Scientist: The target is a C-type lectin domain-containing protein from Drosophila.

Its sequence is: MCKHFLLLLLLGALSLKATPIDAAAIRRPSLVNATPIGQKIYYIEESLRVNWFHASNLCRQLNGFLVNLESEKELVELSARLHPAKSYWLSLYELATPGVYASQATGKDAQFLRWSAGQPDNIGGVEHCVELWRPGSWFQMNDASCETPLHFICELGAESD

The starting minibinder is: MKTREELSDEDIDAMNEAIEEMRAQAIAMARAEAGQKNDQYVYNPDGHDDEDTAAYFLSKAGR

In silico complex, binder last:
Amino acid sequence: MCKHFLLLLLLGALSLKATPIDAAAIRRPSLVNATPIGQKIYYIEESLRVNWFHASNLCRQLNGFLVNLESEKELVELSARLHPAKSYWLSLYELATPGVYASQATGKDAQFLRWSAGQPDNIGGVEHCVELWRPGSWFQMNDASCETPLHFICELGAESD
Amino acid sequence: MKTREELSDEDIDAMNEAIEEMRAQAIAMARAEAGQKNDQYVYNPDGHDDEDTAAYFLSKAGR
Repeated sequence: MCKHFLLLLLLGALSLKATPIDAAAIRRPSLVNATPIGQKIYYIEESLRVNWFHASNLCRQLNGFLVNLESEKELVELSARLHPAKSYWLSLYELATPGVYASQATGKDAQFLRWSAGQPDNIGGVEHCVELWRPGSWFQMNDASCETPLHFICELGAESD
Repeated sequence: MKTREELSDEDIDAMNEAIEEMRAQAIAMARAEAGQKNDQYVYNPDGHDDEDTAAYFLSKAGR
């Protein structure tokens, strides 16, 4: 019996084992920079600071919009994920109709507002955009100049049918 | 909006890719602006400077 013949059979057997191992090594992707909270998915930007117009456009580039807070429950749950020393742009603005806050996300009047004490004050007649900030123990809404560079929060994904 | 449970693997990959592309564009824009204008809109892409954050809160409180 030739020893070289057994060596050729072993090489042939090795070629049959390659495919299942490679498939088993592939991991399912995970959200890297997106944060699911309750039924929504957020992008929380905590490095870049931009004005409100840029933040709005950047969220649209993600196929989303600046966060549209709809309830106290959502505010509390989202706030648990935020840095207490940072401020974040929201979808709300007063530029279309003075005294009326509208959502850039929906194009409709705000459904939920949670102002800081004494806000909105529209200091200097130039504060027309809404931020989320934590002046004490809780994140609250404040009006600010739309040109101020702040962090921001997007809602991501398409609406469910 | 889709919930967390409704996301496919393709949805997750698309979100991660879109975020990376958006951040790269925003950083490039900030570098171009810093080269052209004064420091009114200086980006800190690392976002770790607590002094910048504290200065913002102090300016709001001083209103």

Colleague: All structures and effects on binding here are computed estimates, untested by experiment.

Scientist: With I19A in the binder, is binding to the target tightened or loosened?

Colleague: Loosened, by the look of the prediction. Ile19, in the first helix, rests against target Asn33, Tyr43 and Leu62. The alanine candidate has no reliable pose, but a methyl group is probably too small to cover that patch. The starting design remains the incumbent.

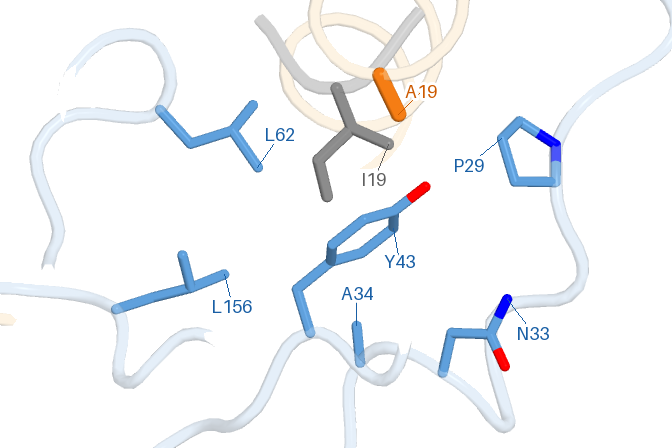
I19A near target Asn33, Tyr43 and Leu62, with the old side chain gray, the new one orange and target residues blue. In every panel, a dashed line is a polar contact in that particular model; a bond that most other predictions lack is treated as absent in the text.

Scientist: Is the T53W candidate better, worse or the same as the incumbent for binding?

Colleague: About the same, as modelled. Thr53, in the second helix, touches target Ala85, whereas tryptophan lies against target Arg49. Binder Lys60 also gains a salt bridge to target Glu127, but the exchange brings no evident advantage, so threonine stays.

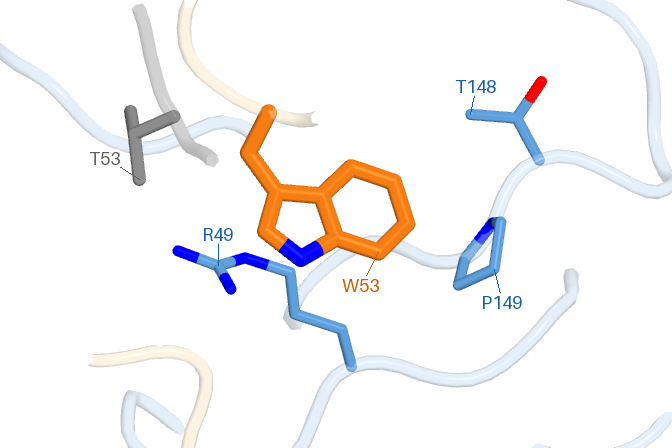
T53W near target Arg49, Thr148 and Pro149, with the old binder overlaid on the new pose.

Scientist: Would one anticipate the E6N candidate binding less well than the incumbent?

Colleague: No, comparable binding is anticipated. Glu6, in the binder's opening loop, has no persistent target contact to lose. The asparagine candidate's pose is uncertain, so I can say little more, and it is not adopted.

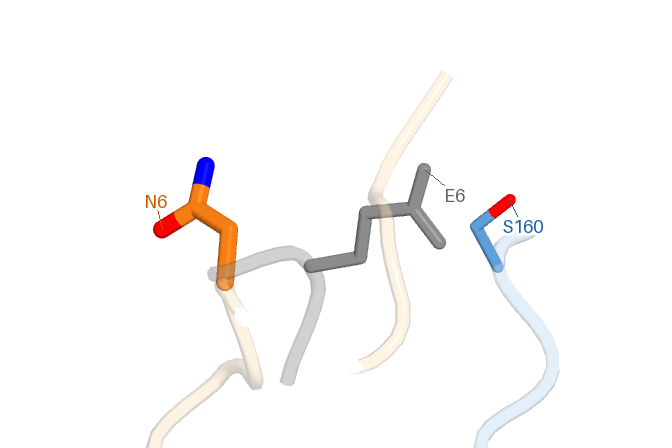
E6N beside target Ser160.

Scientist: Does T53E strengthen or weaken the complex?

Colleague: It is predicted to strengthen it greatly. Where threonine touches target Ala85, glutamate lies against target Arg49 and Lys86, forming a salt bridge with Lys86 and a hydrogen bond with His151. Since tryptophan's bulk makes little difference, negative charge is probably what suits this basic patch.

Elsewhere, binder Arg23 gains a hydrogen bond to target Ser47, while binder Ile27 and Tyr41 meet target Leu48 and His54, respectively. This candidate becomes the incumbent.

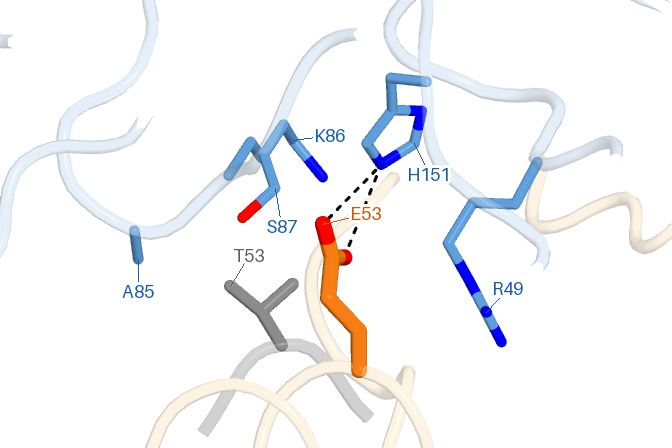
T53E among target Arg49, Ala85, Lys86 and His151.

Scientist: With R23Y, is binding tightened or loosened?

Colleague: Greatly loosened, the prediction suggests. Arg23, in the first helix, hydrogen-bonds to target Tyr43 and Ser47 and pairs with target Glu45. The tyrosine candidate cannot be placed with confidence. A rigid, neutral ring cannot supply that salt bridge, which may account for the loss.

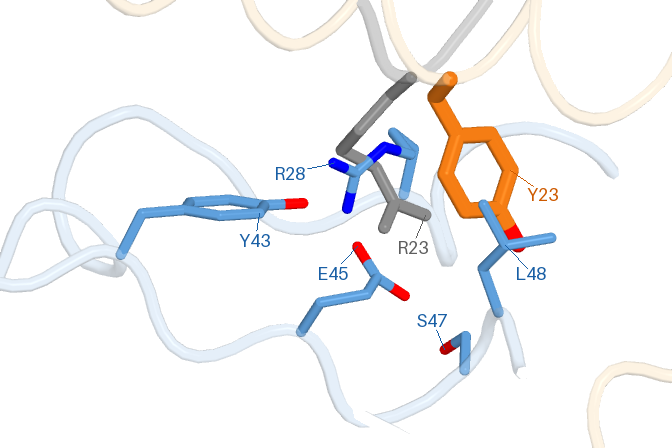
R23Y near target Tyr43, Glu45 and Ser47.

Scientist: Is Q40K better, worse or the same for binding the target?

Colleague: Worse, by prediction. In the binder's long central loop, either residue only grazes target Arg49, Val50, Asn51 and His54. Binder Arg23 loses its bond to target Ser47, and binder Glu53 its packing against target Lys86. Positive charge near Arg49 may be unwelcome, though the local contacts don't explain the result.

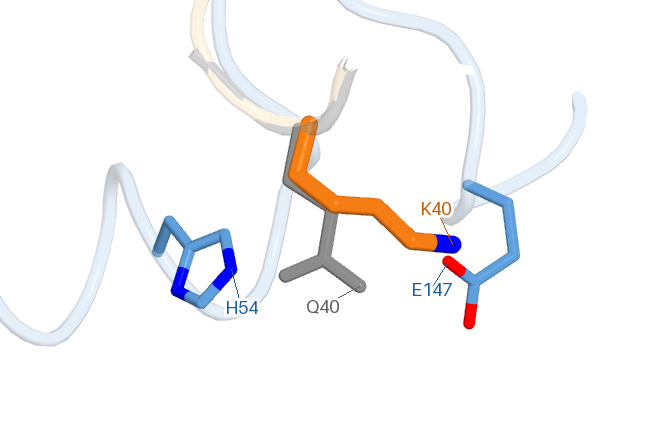
Q40K with target His54 and Glu147.

Scientist: Would you expect the D9W candidate to bind less well than the incumbent?

Colleague: Yes, weaker binding is predicted. Asp9, early in the first helix, sits against target Arg28 and Pro29, while tryptophan finds no lasting contact. A small acidic residue plausibly suits the neighboring arginine better than a large ring does.

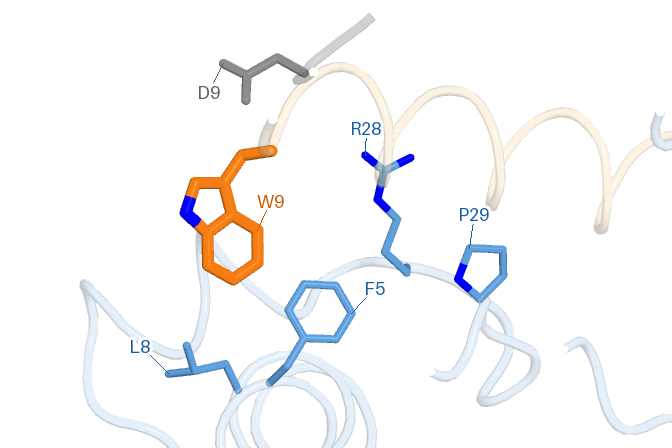
D9W near target Arg28 and Pro29.

Scientist: Does G47Y strengthen or weaken the complex?

Colleague: It weakens it sharply in the model. The backbone of Gly47, in the central loop, hydrogen-bonds to target Lys86, whereas tyrosine holds no steady contact. Binder His48 picks up target Ser47, Leu48 and Arg49, but binder Arg23, Ala26 and Tyr41 lose contacts. Glycine may permit a loop shape that tyrosine disfavors.

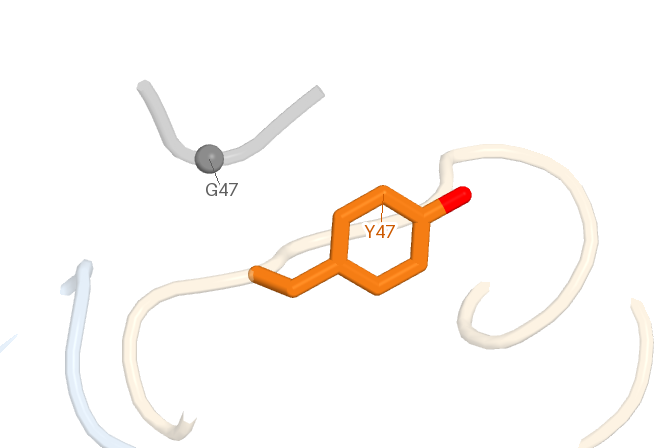
G47Y with the old binder overlaid on the new pose and no target residue near enough to draw.

Scientist: With V42A/P45I/Y56N, is binding tightened or loosened?

Colleague: Much loosened, going by the prediction. In the incumbent's central loop, Val42 packs against target Arg49 and pairs backbones with it, while Pro45 has no stable contact. Tyr56, in the second helix, hydrogen-bonds to target Glu131 and covers target Thr148 and Leu150. Losing that ring could be costly, but no dependable pose emerges and the mutations' effects cannot be separated.

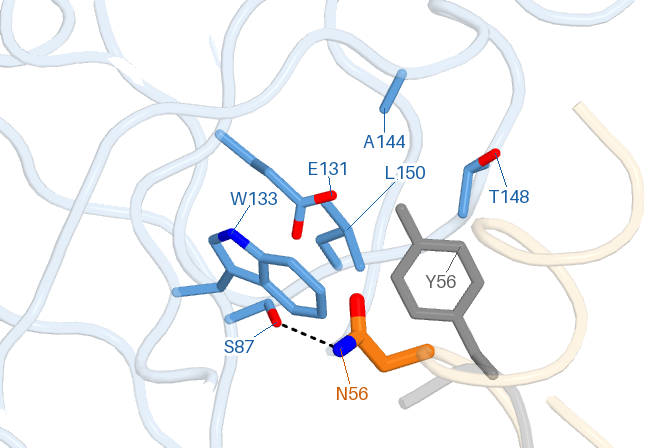
Y56N near target Glu131, Thr148 and Leu150.

Scientist: Is D49V better, worse or the same as the incumbent?

Colleague: Far better for predicted binding. Asp49, in the binder's central loop, has no regular partner on the target, but valine settles against target Lys86. Binder Glu53 leaves that lysine and forms its salt bridge with target Arg49 instead, and binder Thr3 reaches target Gln39. Valine may suit the lysine's hydrocarbon stem while favoring the new charge pairing. This is the new incumbent, carrying T53E/D49V.

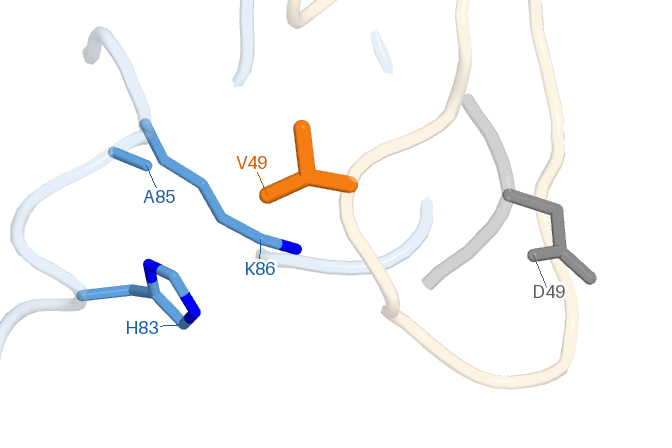
D49V near target His83, Ala85 and Lys86, with the old binder overlaid on the new pose.

Scientist: Is the R4F candidate predicted to bind less well than the incumbent?

Colleague: No, similar binding is anticipated. In the opening loop, both arginine and phenylalanine lie against target Leu31, Pro36 and Ile41. Arginine's carbon chain apparently serves this nonpolar patch about as well as a ring. The incumbent stands.

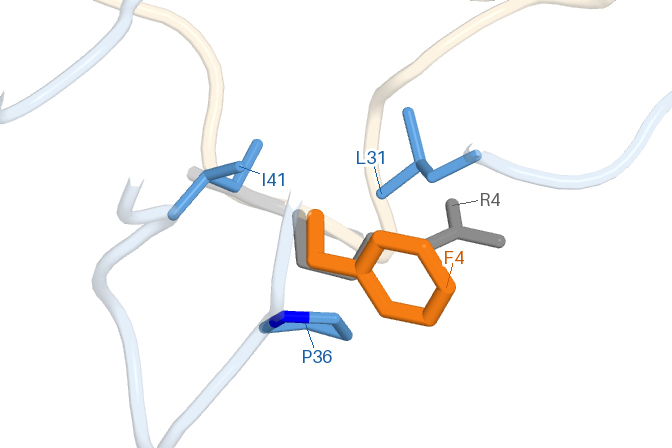
R4F beside target Leu31, Pro36 and Ile41.

Scientist: Does A61I strengthen or weaken the complex?

Colleague: Neither, as computed. Ala61, in the second helix, just brushes target Trp133. Isoleucine packs against both Trp133 and Pro135, and binder Asn16 gains contact with target Leu31. The extra packing brings no clear benefit, so alanine stays.

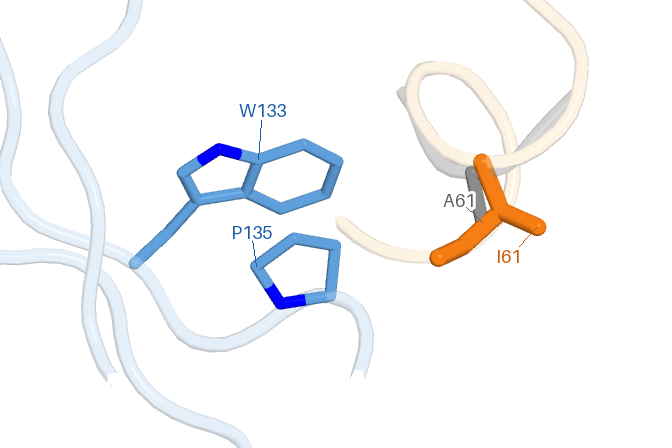
A61I beside target Trp133 and Pro135.

Scientist: With D13E, is binding tightened or loosened?

Colleague: Seemingly neither, in the model. Both acids touch target Pro29 from the first helix. The longer side chain keeps the charge and finds no new partner, and the incumbent is unchanged.

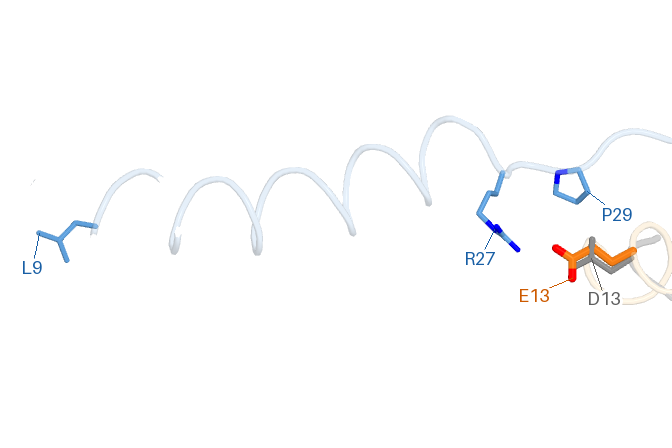
D13E near target Arg27 and Pro29.

Scientist: Is the M22I/Y43T/Y56N candidate better, worse or the same for binding?

Colleague: Far worse, by prediction. In the incumbent, Met22 of the first helix fits against target Tyr43, Leu58 and Leu62. The binder's own Tyr43, in the central loop, meets target Ser47 and Leu48, and its Tyr56 bonds to target Glu131. The replacements probably lack the reach for these contacts, though their pose is unresolved. Both candidates containing Y56N fare badly, but neither isolates it.

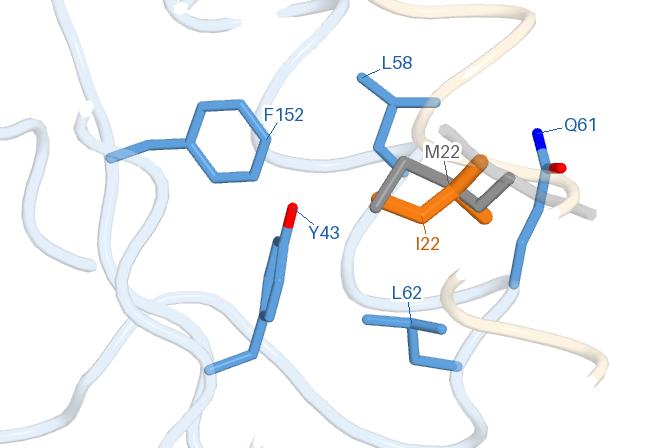
M22I near target Tyr43, Leu58 and Leu62.

Scientist: Would you expect D11V/N16F/G47Q to bind less well than the incumbent?

Colleague: Yes, much weaker binding is expected. In the first helix, Asp11 touches target Ala158, and Asn16 hydrogen-bonds to the backbone of target Ser30 and Val32. Phenylalanine's side chain cannot make those bonds, and glutamine may disturb the loop where binder Gly47 bonds to target Lys86. Without a trustworthy pose or separate mutations, the cause stays open.

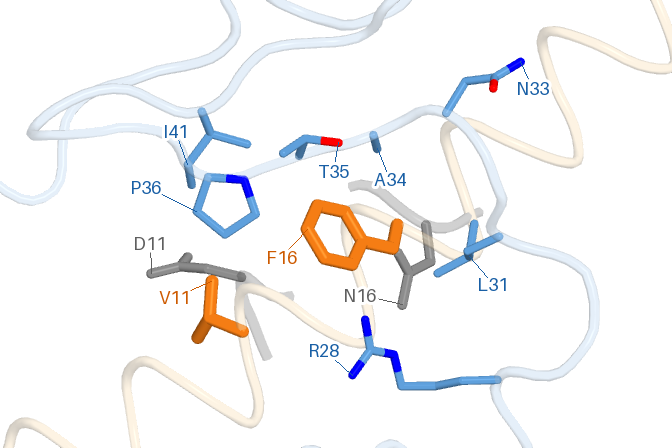
N16F and D11V near target Arg28, Leu31, Asn33 and Ile41.

Scientist: Does R63N strengthen or weaken the complex?

Colleague: It is predicted to do neither. Arg63, at the binder's end, forms salt bridges with target Asp121 and Glu127 and touches target Ile123. Asparagine keeps none of this, while binder Lys2 gains contact with target Ser160. Salt bridges at a chain end may be worth little because of mobility and competing water. The mutation is not kept.

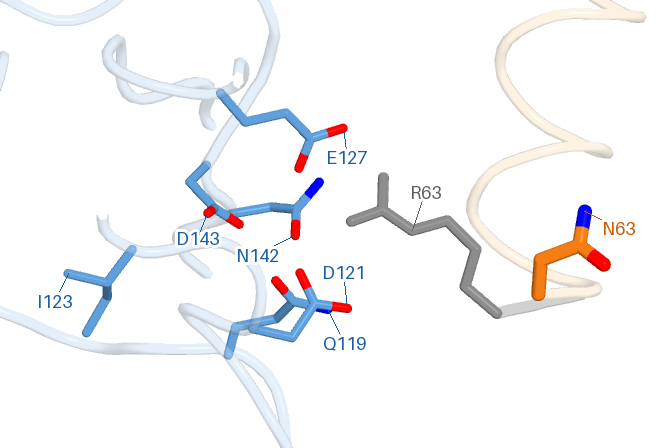
R63N near target Asp121, Ile123 and Glu127.

Scientist: With V49F, is binding tightened or loosened?

Colleague: Loosened, by the look of the model. This loop position trades valine's contact with target Lys86 for phenylalanine's with target Ala85, and binder Glu53 switches its salt bridge from target Arg49 back to Lys86. New contacts from binder Leu7 and Asn16 apparently don't compensate. With valine ahead of both aspartate and phenylalanine, the site seems to prefer a compact nonpolar residue.

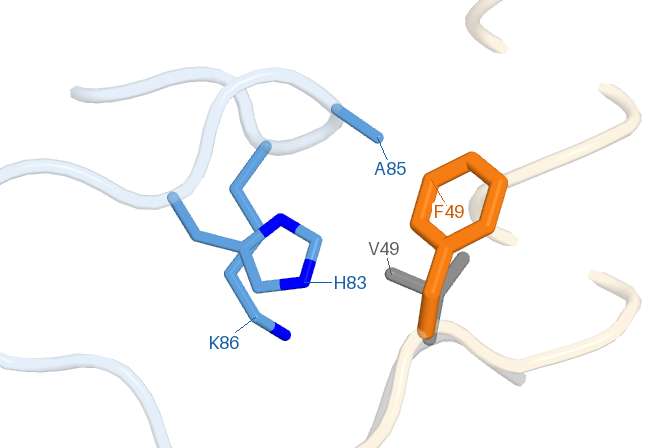
V49F beside target His83, Ala85 and Lys86.

Scientist: Is D13W/A18Y/D39W better, worse or the same as the incumbent?

Colleague: Far worse for computed binding. In the first helix, Trp13 loses aspartate's contact with target Pro29, while Tyr18 keeps alanine's contact with target Leu62 and bonds to the backbone of target Gln61. In the central loop, Asp39 skims target Pro149, whereas Trp39 lies against target Val50 and His54.

The pose shifts, with binder Met22, Ala26 and Tyr41 gaining contacts and Met1 and Lys2 losing some. The combined bulk may push the binder into a poorer fit.

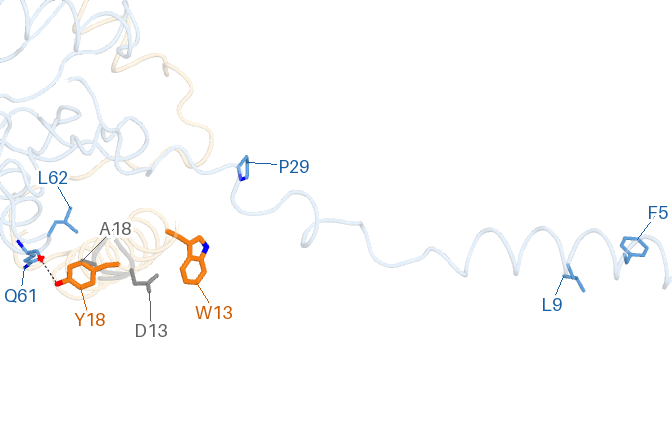
A18Y and D13W near target Pro29, Gln61 and Leu62.

Scientist: Would one anticipate R4F/D39P/H48S binding less well than the incumbent?

Colleague: No, better binding is predicted. Phe4 keeps arginine's packing against target Leu31, Pro36 and Ile41, and the backbones of binder Phe4 and Leu7 now hydrogen-bond to target Arg28. Binder Lys2 gains contact with target Glu159, while binder Ala18 leaves target Leu62. In the central loop, Pro39 and Ser48 scarcely reach target Pro149 and Lys86, respectively, like the residues they replace.

R4F alone makes little difference, so the loop mutations probably contribute, perhaps through loop shape or together with Phe4. All three are carried forward.

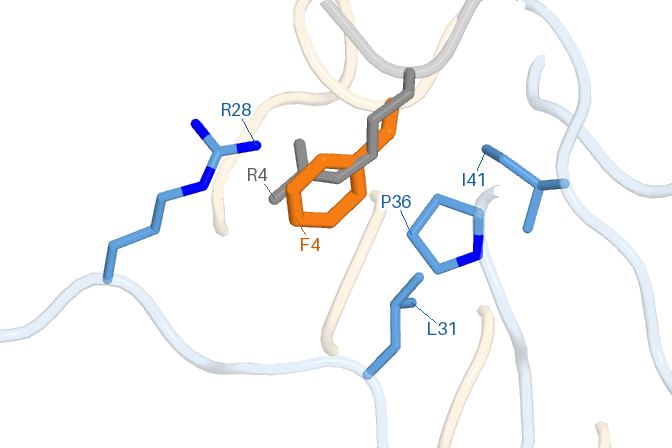
R4F among target Arg28, Leu31, Pro36 and Ile41.

Scientist: Which candidate is best overall?

Colleague: The one carrying R4F/D39P/H48S/D49V/T53E. It is predicted to bind far better than the start, and its interface is modelled with confidence.

Its sequence is: MKTFEELSDEDIDAMNEAIEEMRAQAIAMARAEAGQKNPQYVYNPDGSVDEDEAAYFLSKAGR

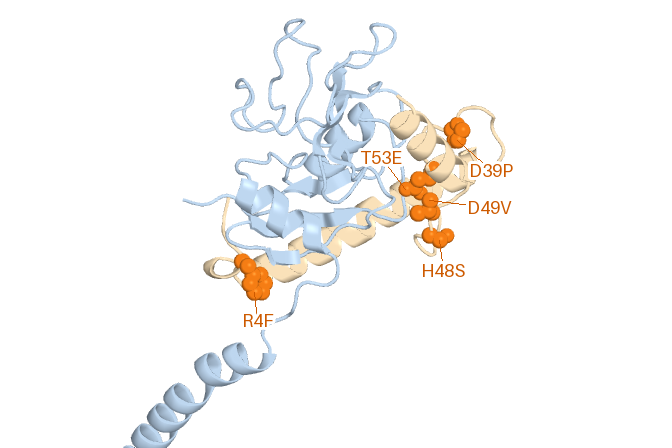
The whole final complex, with the target pale blue, the binder pale orange and side chains that differ from the start as orange spheres.

Scientist: What does this target want from a binder?

Colleague: The predictions most clearly favor glutamate at binder position 53, facing target Arg49 and His151, and a compact nonpolar residue at 49, against target Lys86. Single mutations also support keeping the binder's small acidic Asp9, hydrophobic Ile19, positively charged Arg23 and flexible Gly47.

The modelled interface further uses binder Asn16 for hydrogen bonds to the target backbone, Met22 for nonpolar packing, Val42 for backbone pairing, and Tyr43 and Tyr56 for aromatic contact, though these are only mutated in groups. Binder positions 4, 6, 13, 61 and 63 tolerate the single mutations tried.

The predictions argue against large rings at binder positions 9, 23, 47 and 49, lysine at 40, and trimming position 19 to alanine. They favor matching charge and size to each patch over simply adding bulk.